# Fitting a nanobody to ribose 5-phosphate isomerase B

Ribose 5-phosphate isomerase B is an enzyme that interconverts ribose 5-phosphate and ribulose 5-phosphate. The site on this target is a patch of helices and loops.

Target sequence: MIFLGSDHAGFELKESIKNYLKEKGINYLDMGTDSLKSVDYPDYALKVAEKVKADDDKNSFGILVCGTGIGMEIAANKINGIRAALAYDEYTAEVAKKHNNANVLTLGGRTTTPTEAIRYIDKFMSSGYEGGRHEDRISKIASMEKLKD

Starting nanobody: QVQLQESGGGLVQAGGSLRLSCATSTHISDFYYVAWFRQAPGKEREFVAVLKVGRDKIDYANSVKNRFTISRDNAKNTVYLQMNSLKPEDTAVYYCAAELASDDDDDDDGGVNWGQGTQVTVSS

The site includes helical target residues between H8 and E23, a loop from D34 to S38, and a loop from G109 to T113 that leads into a helix at P114 to E116. Numbering runs sequentially along each chain, with no antibody scheme, and the nanobody's binding loops are CDR1, CDR2 and CDR3.

All structures and binding effects here are computed predictions, not laboratory measurements. Each step edits the working design, meaning the best nanobody so far.

## CDR2 and CDR3 across the site

Binder V50 rests against target E12 and P114, while binder G111 grazes target H8 and L36 to S38. Is predicted binding stronger or weaker with V50I and G111Y? Much weaker, and the nanobody has no reliable placement. Either larger side chain might crowd the interface.

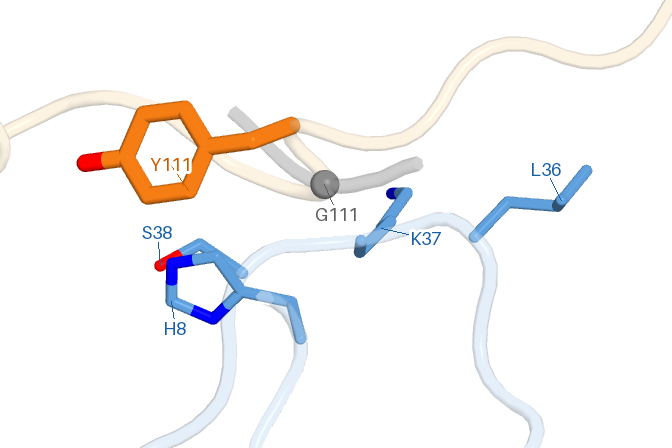
G111Y laid onto the earlier pose, with the old residue gray, the new one orange, and target H8, L36, K37 and S38 blue. Here and below, any dashes link polar atoms that lie close in one sampled model; some don't hold up in repeat predictions, and the text doesn't count them.

Binder D108 just brushes target K37. Which way does predicted binding move with D108E? It stays about flat, so the edit is dropped. The glutamate finds no lasting contact, suggesting that extra reach offers little here.

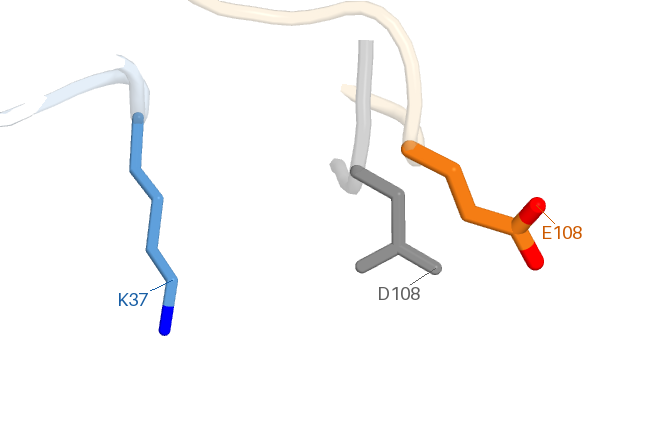
D108E beside target K37.

Binder D59 lies against target T113 to T115 and hydrogen-bonds to both threonines, while binder G110 skims target H8 and S38. Do D59W and G110Y improve the modelled fit? No, it worsens greatly, leaving no dependable pose. Aspartate suits the start of a helix, where backbone NH groups need partners, so losing it may contribute.

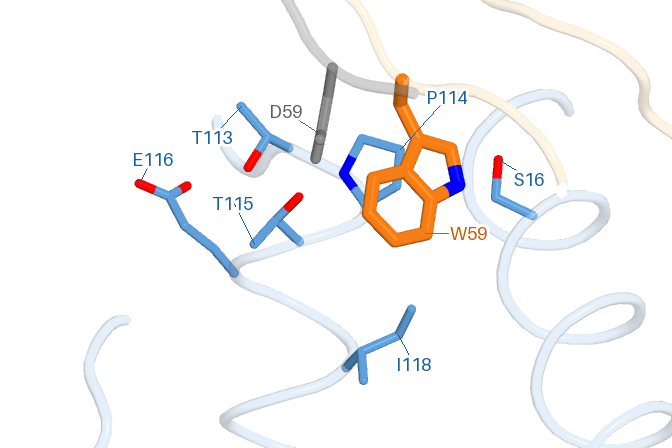
D59W with target S16, T113 to E116, and I118.

## The three CDRs around target E12 and R110

Binder Y32 leans on target R110, and binder G111 sits lightly by the target's L36 loop. Is a variant with Y32P and G111F predicted to bind more strongly? No, far more weakly, and its position is uncertain. Proline removes an aromatic face, and both edits restrict the backbone, so either could be responsible.

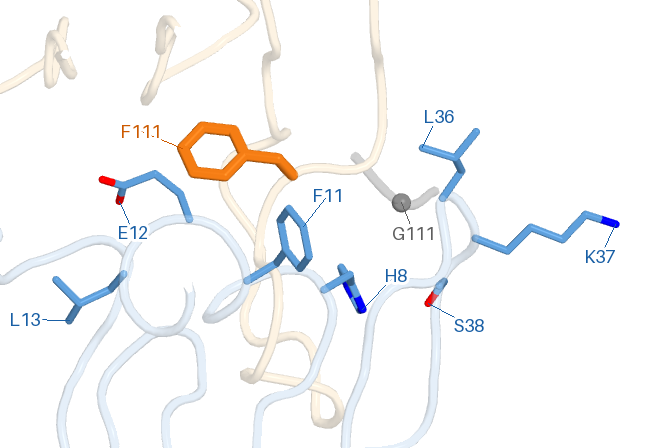
G111F laid onto the earlier pose, near target residues including H8, F11 and L36.

Binder Y33 touches target E12. Binder K52 forms a salt bridge with that glutamate and hydrogen-bonds to the target backbone at G109 and T112. With Y33T and K52H, is binding expected to be stronger or weaker? Weaker, with no trustworthy pose. Histidine, shorter and mostly neutral, probably replaces lysine poorly, though the lost tyrosine may also matter.

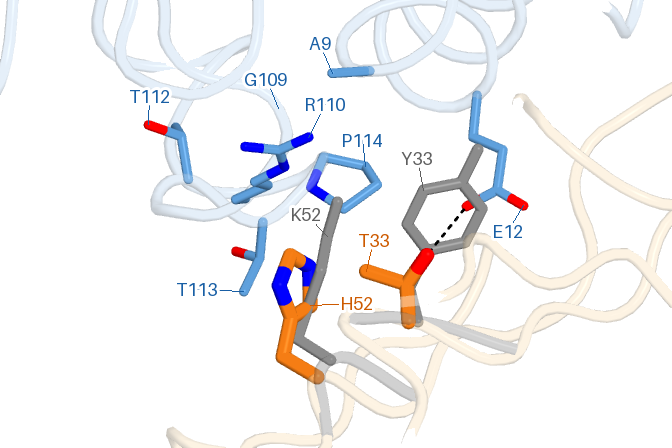
K52H and Y33T among target residues including A9, E12, G109 and T112.

Binder V112 contacts target F11 and pairs backbones with target L36, while binder Y32 covers target R110. Where do Y32L and V112T take predicted binding? Sharply downward. The contacts cannot be resolved, but losing a ring beside the arginine or putting a hydroxyl beside the phenylalanine could each be costly.

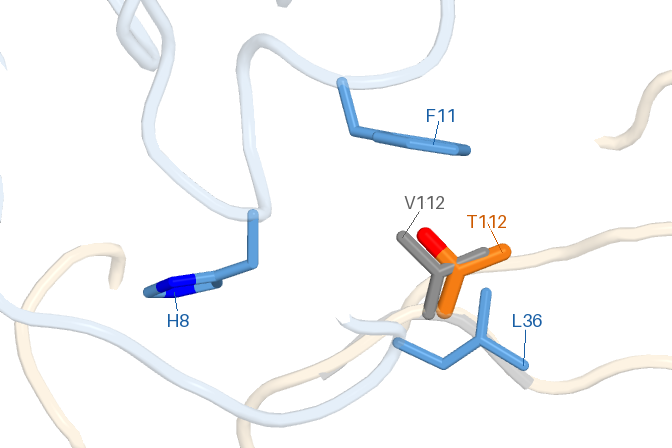
V112T with target H8, F11 and L36.

## The target's loops and the helix start at P114

Binder D59 hydrogen-bonds to target T113 and T115, whereas binder D108 hardly reaches target K37. Do D59N and D108F improve the computed interface? No, it becomes far worse and has no settled arrangement. Asparagine keeps aspartate's shape, hinting that charge matters, but the added phenylalanine clouds that reading.

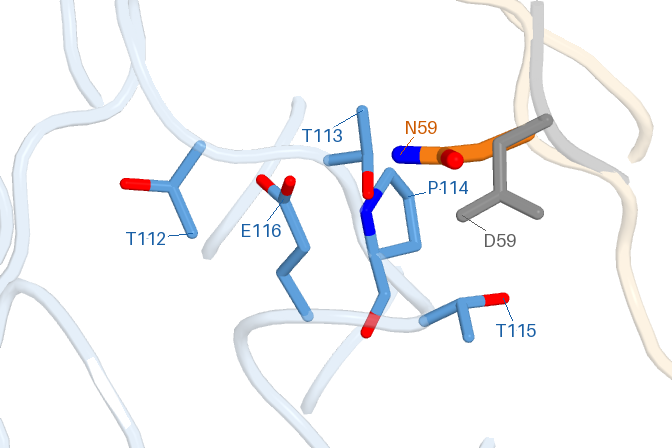
D59N laid onto the earlier pose, with target T112 to E116.

Binder G110 glances off target H8 and S38, and binder V112 meets target F11 and L36. Are G110S and V112F predicted to strengthen binding? No, it appears comparable, and neither is kept. The serine nestles against target H8, K37 and S38 and hydrogen-bonds to the L36 backbone, while the phenylalanine touches target F11 and L36. Binder D108 gains a backbone bond to target S38. Losses may offset this: position 112 gives up its backbone bond, and binder V50 leaves target E12.

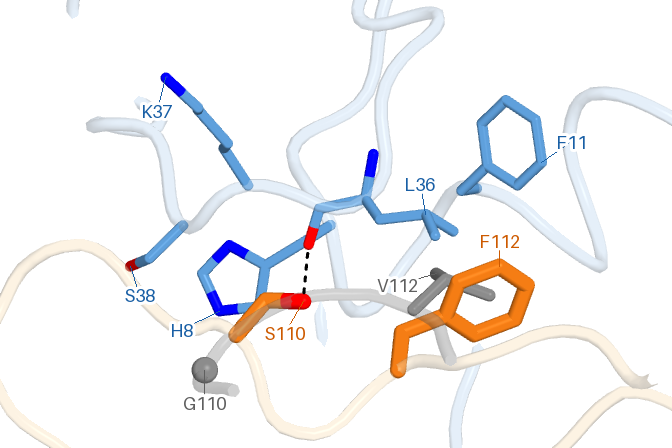
G110S and V112F with target H8, F11 and L36 to S38.

Binder R55 bonds to the backbone of target T111 and pairs with target E116, while binder Y33 lies against target E12. Stronger or weaker: what is predicted for Y33A with R55K? Weaker, without a clear pose. Alanine removes the ring, and lysine keeps the charge but has fewer hydrogen-bond donors, so either may contribute.

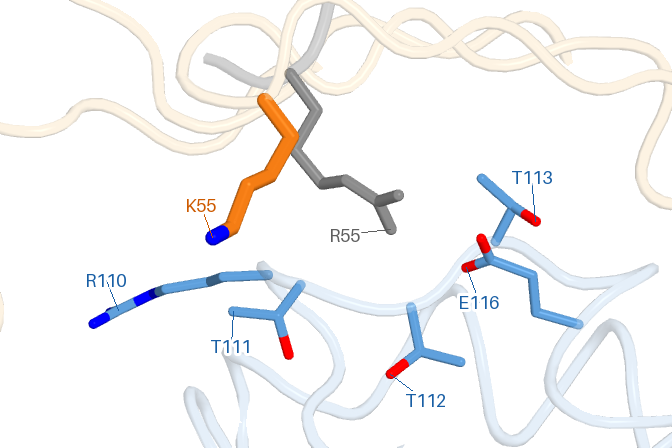
R55K with target R110 to T113 and E116.

Binder Y32 meets target R110, and binder D59 holds the helix start. Which way do Y32R and D59K shift computed binding? Far downward, with no reliable placement. Repulsion is plausible, since one new positive charge would face an arginine and the other a helix's partially positive end.

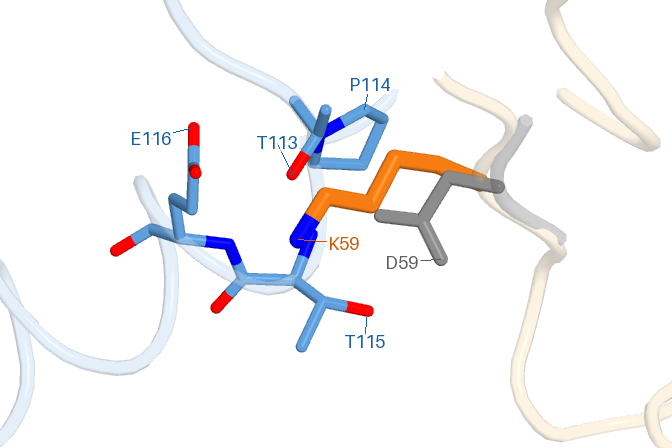
D59K laid onto the earlier pose, with target T113 to E116.

## The polar side of CDR2

Binder K52 links target E12 to the backbone of target G109 and T112. Does K52S alone improve the predicted fit? No, it is far worse, and the pose becomes uncertain. This step isolates the lysine, whose reach and charge serine presumably cannot supply.

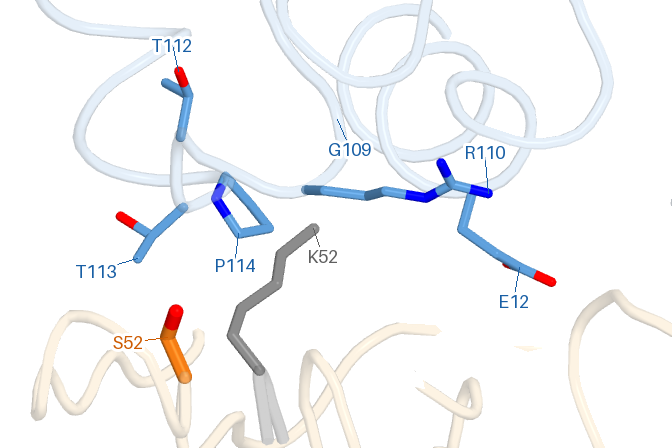
K52S with target residues including E12, G109 and T112.

Binder D59 bonds to target T113 and T115, and binder D108 grazes target K37. Is the D59S and D108W variant expected to bind more strongly? No, much more weakly, with no convincing pose. Every replacement of D59 so far removes its negative charge, a possible common cause, though each comes with a second edit.

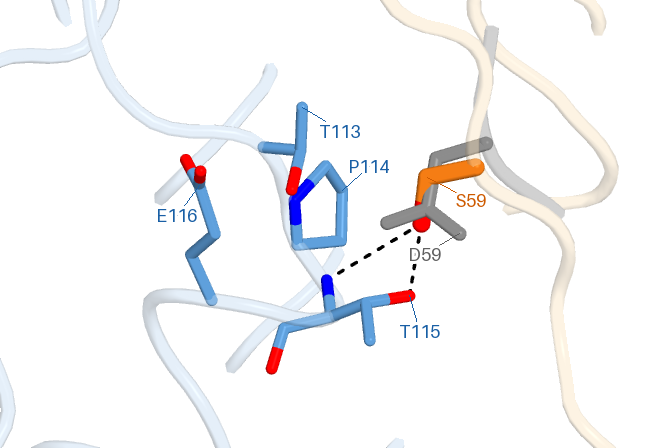
D59S with target T113 to E116.

Binder K52 pairs with target E12, while binder G110 only skims target H8 and S38. Do K52N and G110S make modelled binding stronger or weaker? Far weaker, and the contacts cannot be placed. The lost lysine is the likelier cause, since G110S is tolerated alongside V112F. The working design is still the starting nanobody.

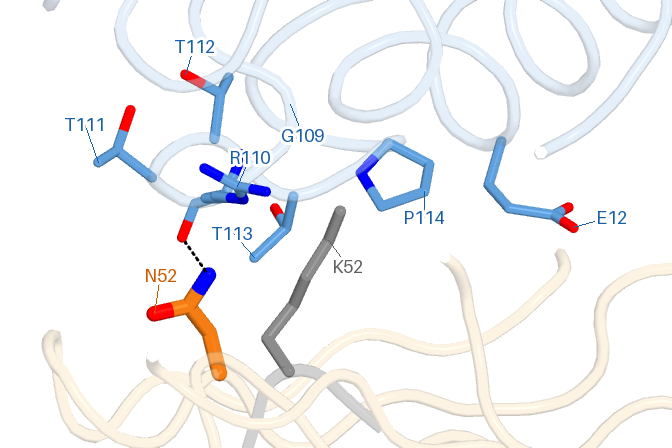
K52N with target E12 and G109 to P114.

## CDR1 and CDR2 around target A9 and E12

Binder Y33 rests on target E12. Which direction does predicted binding take with Y33W? Steeply upward, and this becomes the working design. Tryptophan keeps that contact and adds a hydrogen bond to the backbone of target A9, while binder F47 now also touches target E12. The larger ring probably helps by combining a broad surface with a well-placed NH donor.

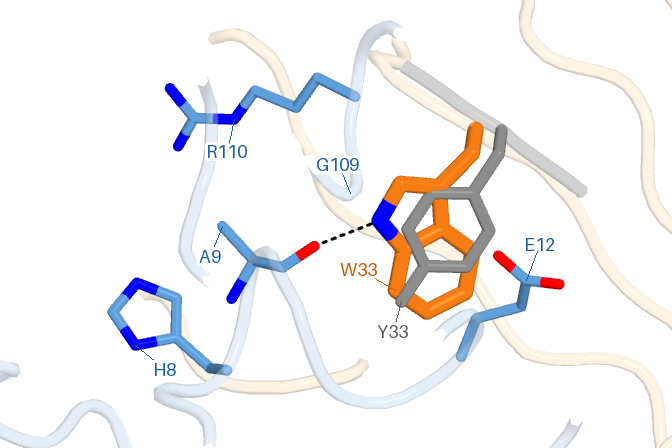
Y33W with target H8, A9, E12, G109 and R110.

Binder Y32 lies against target R110, and binder V50 against target E12 and P114. Do Y32W and V50T improve the interface? Yes, predicted binding improves, and both edits carry forward. Those contacts persist and the threonine adds a hydrogen bond to target E12, although binder F47 loses touch with that residue. A valine-sized polar group likely suits the glutamate, and a wider ring may suit the arginine, but their contributions cannot be separated.

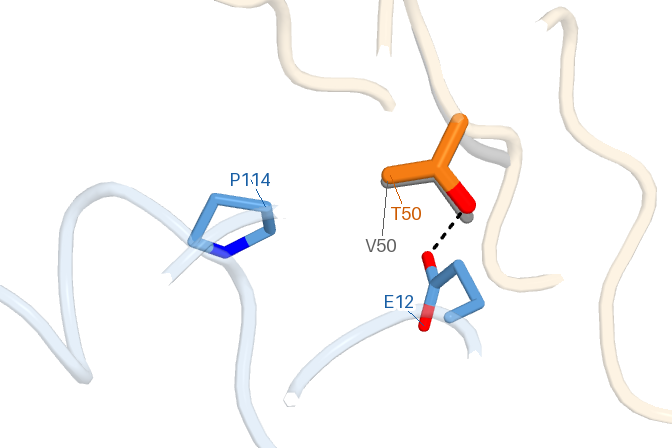
V50T with target E12 and P114.

## The edge and center of CDR2

Binder G54 and I58 have no consistent contact with the target. Are G54E and I58T predicted to strengthen binding? Yes, it appears stronger, and both join the working design. Neither new residue makes a steady contact. Binder R55 and K57 stop resting against target T111 and T113, respectively, and binder K65 loses a hydrogen bond to target T115. The contacts do not explain this gain.

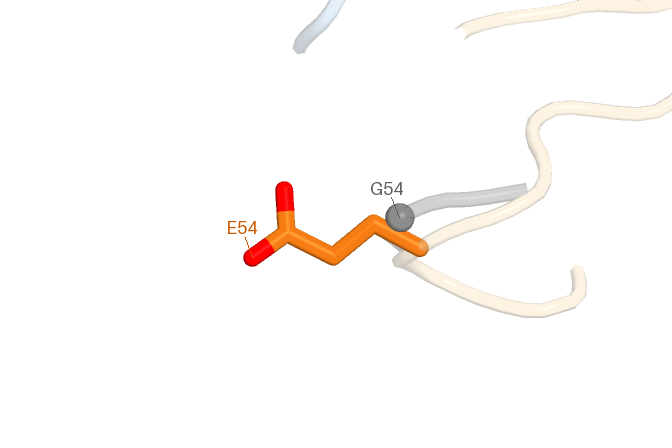
G54E, with no target residue near enough to draw.

In this updated design, binder K52 still bridges target E12, G109 and T112, and binder G110 brushes target S38. Is predicted binding stronger or weaker with K52N and G110S here? Much weaker, so both are dropped. Asparagine trades the lysine's network for a hydrogen bond to the backbone of target R110, and serine only grazes target S38. Binder K57 regains target T113, but binder W33 loses its bond to target A9, and binder F37 leaves target E12. The lysine may therefore help position its neighbors.

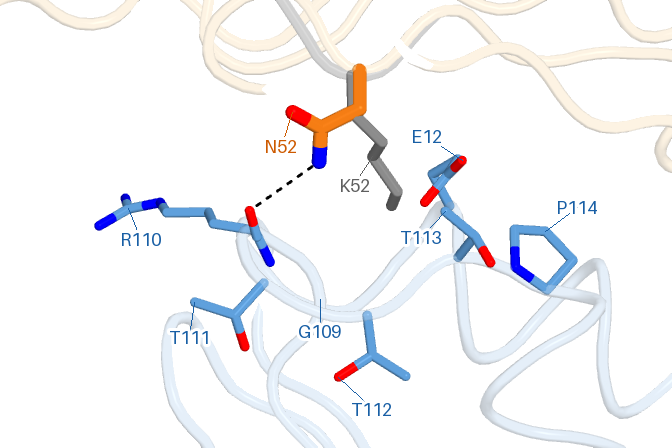
K52N with target E12 and G109 to P114.

## The whole interface

The best design carries Y32W, Y33W, V50T, G54E and I58T. It is predicted to bind far better than the start, with a confidently modelled interface.

Final nanobody: QVQLQESGGGLVQAGGSLRLSCATSTHISDFWWVAWFRQAPGKEREFVATLKVERDKTDYANSVKNRFTISRDNAKNTVYLQMNSLKPEDTAVYYCAAELASDDDDDDDGGVNWGQGTQVTVSS

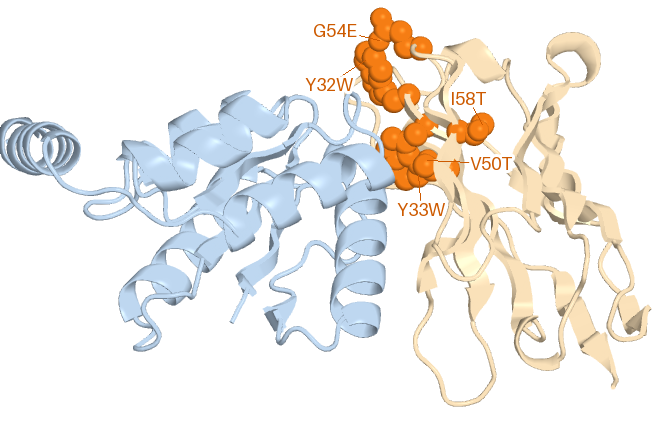
The final complex, with the target pale blue, the binder pale orange and the changed side chains as orange spheres.

The predictions favor a binder organized around target E12. That means a long, positive lysine at binder position 52, reaching both the glutamate and the nearby loop backbone, and a tryptophan at 33 that also bonds to target A9. Single edits support both choices. A small hydroxyl side chain at 50 and a broad aromatic at 32, facing target R110, are favored as a pair. So are binder E54 and T58, for unclear reasons.

Paired edits also suggest keeping aspartate at binder position 59 for the helix start and, more tentatively, arginine at 55 for target T111 and E116. Target F11 meets nonpolar binder residues F37, V112 and W114, and binder E44 and E99 form salt bridges with target K22 and R110, though of these binder positions only 112 is varied.

The predictions argue against shortening binder K52, and variants that remove the rings at 32 or 33 or put aromatics at 110 or 111 all fare worse. Extra contacts along the target's L36 loop bring no clear computed gain.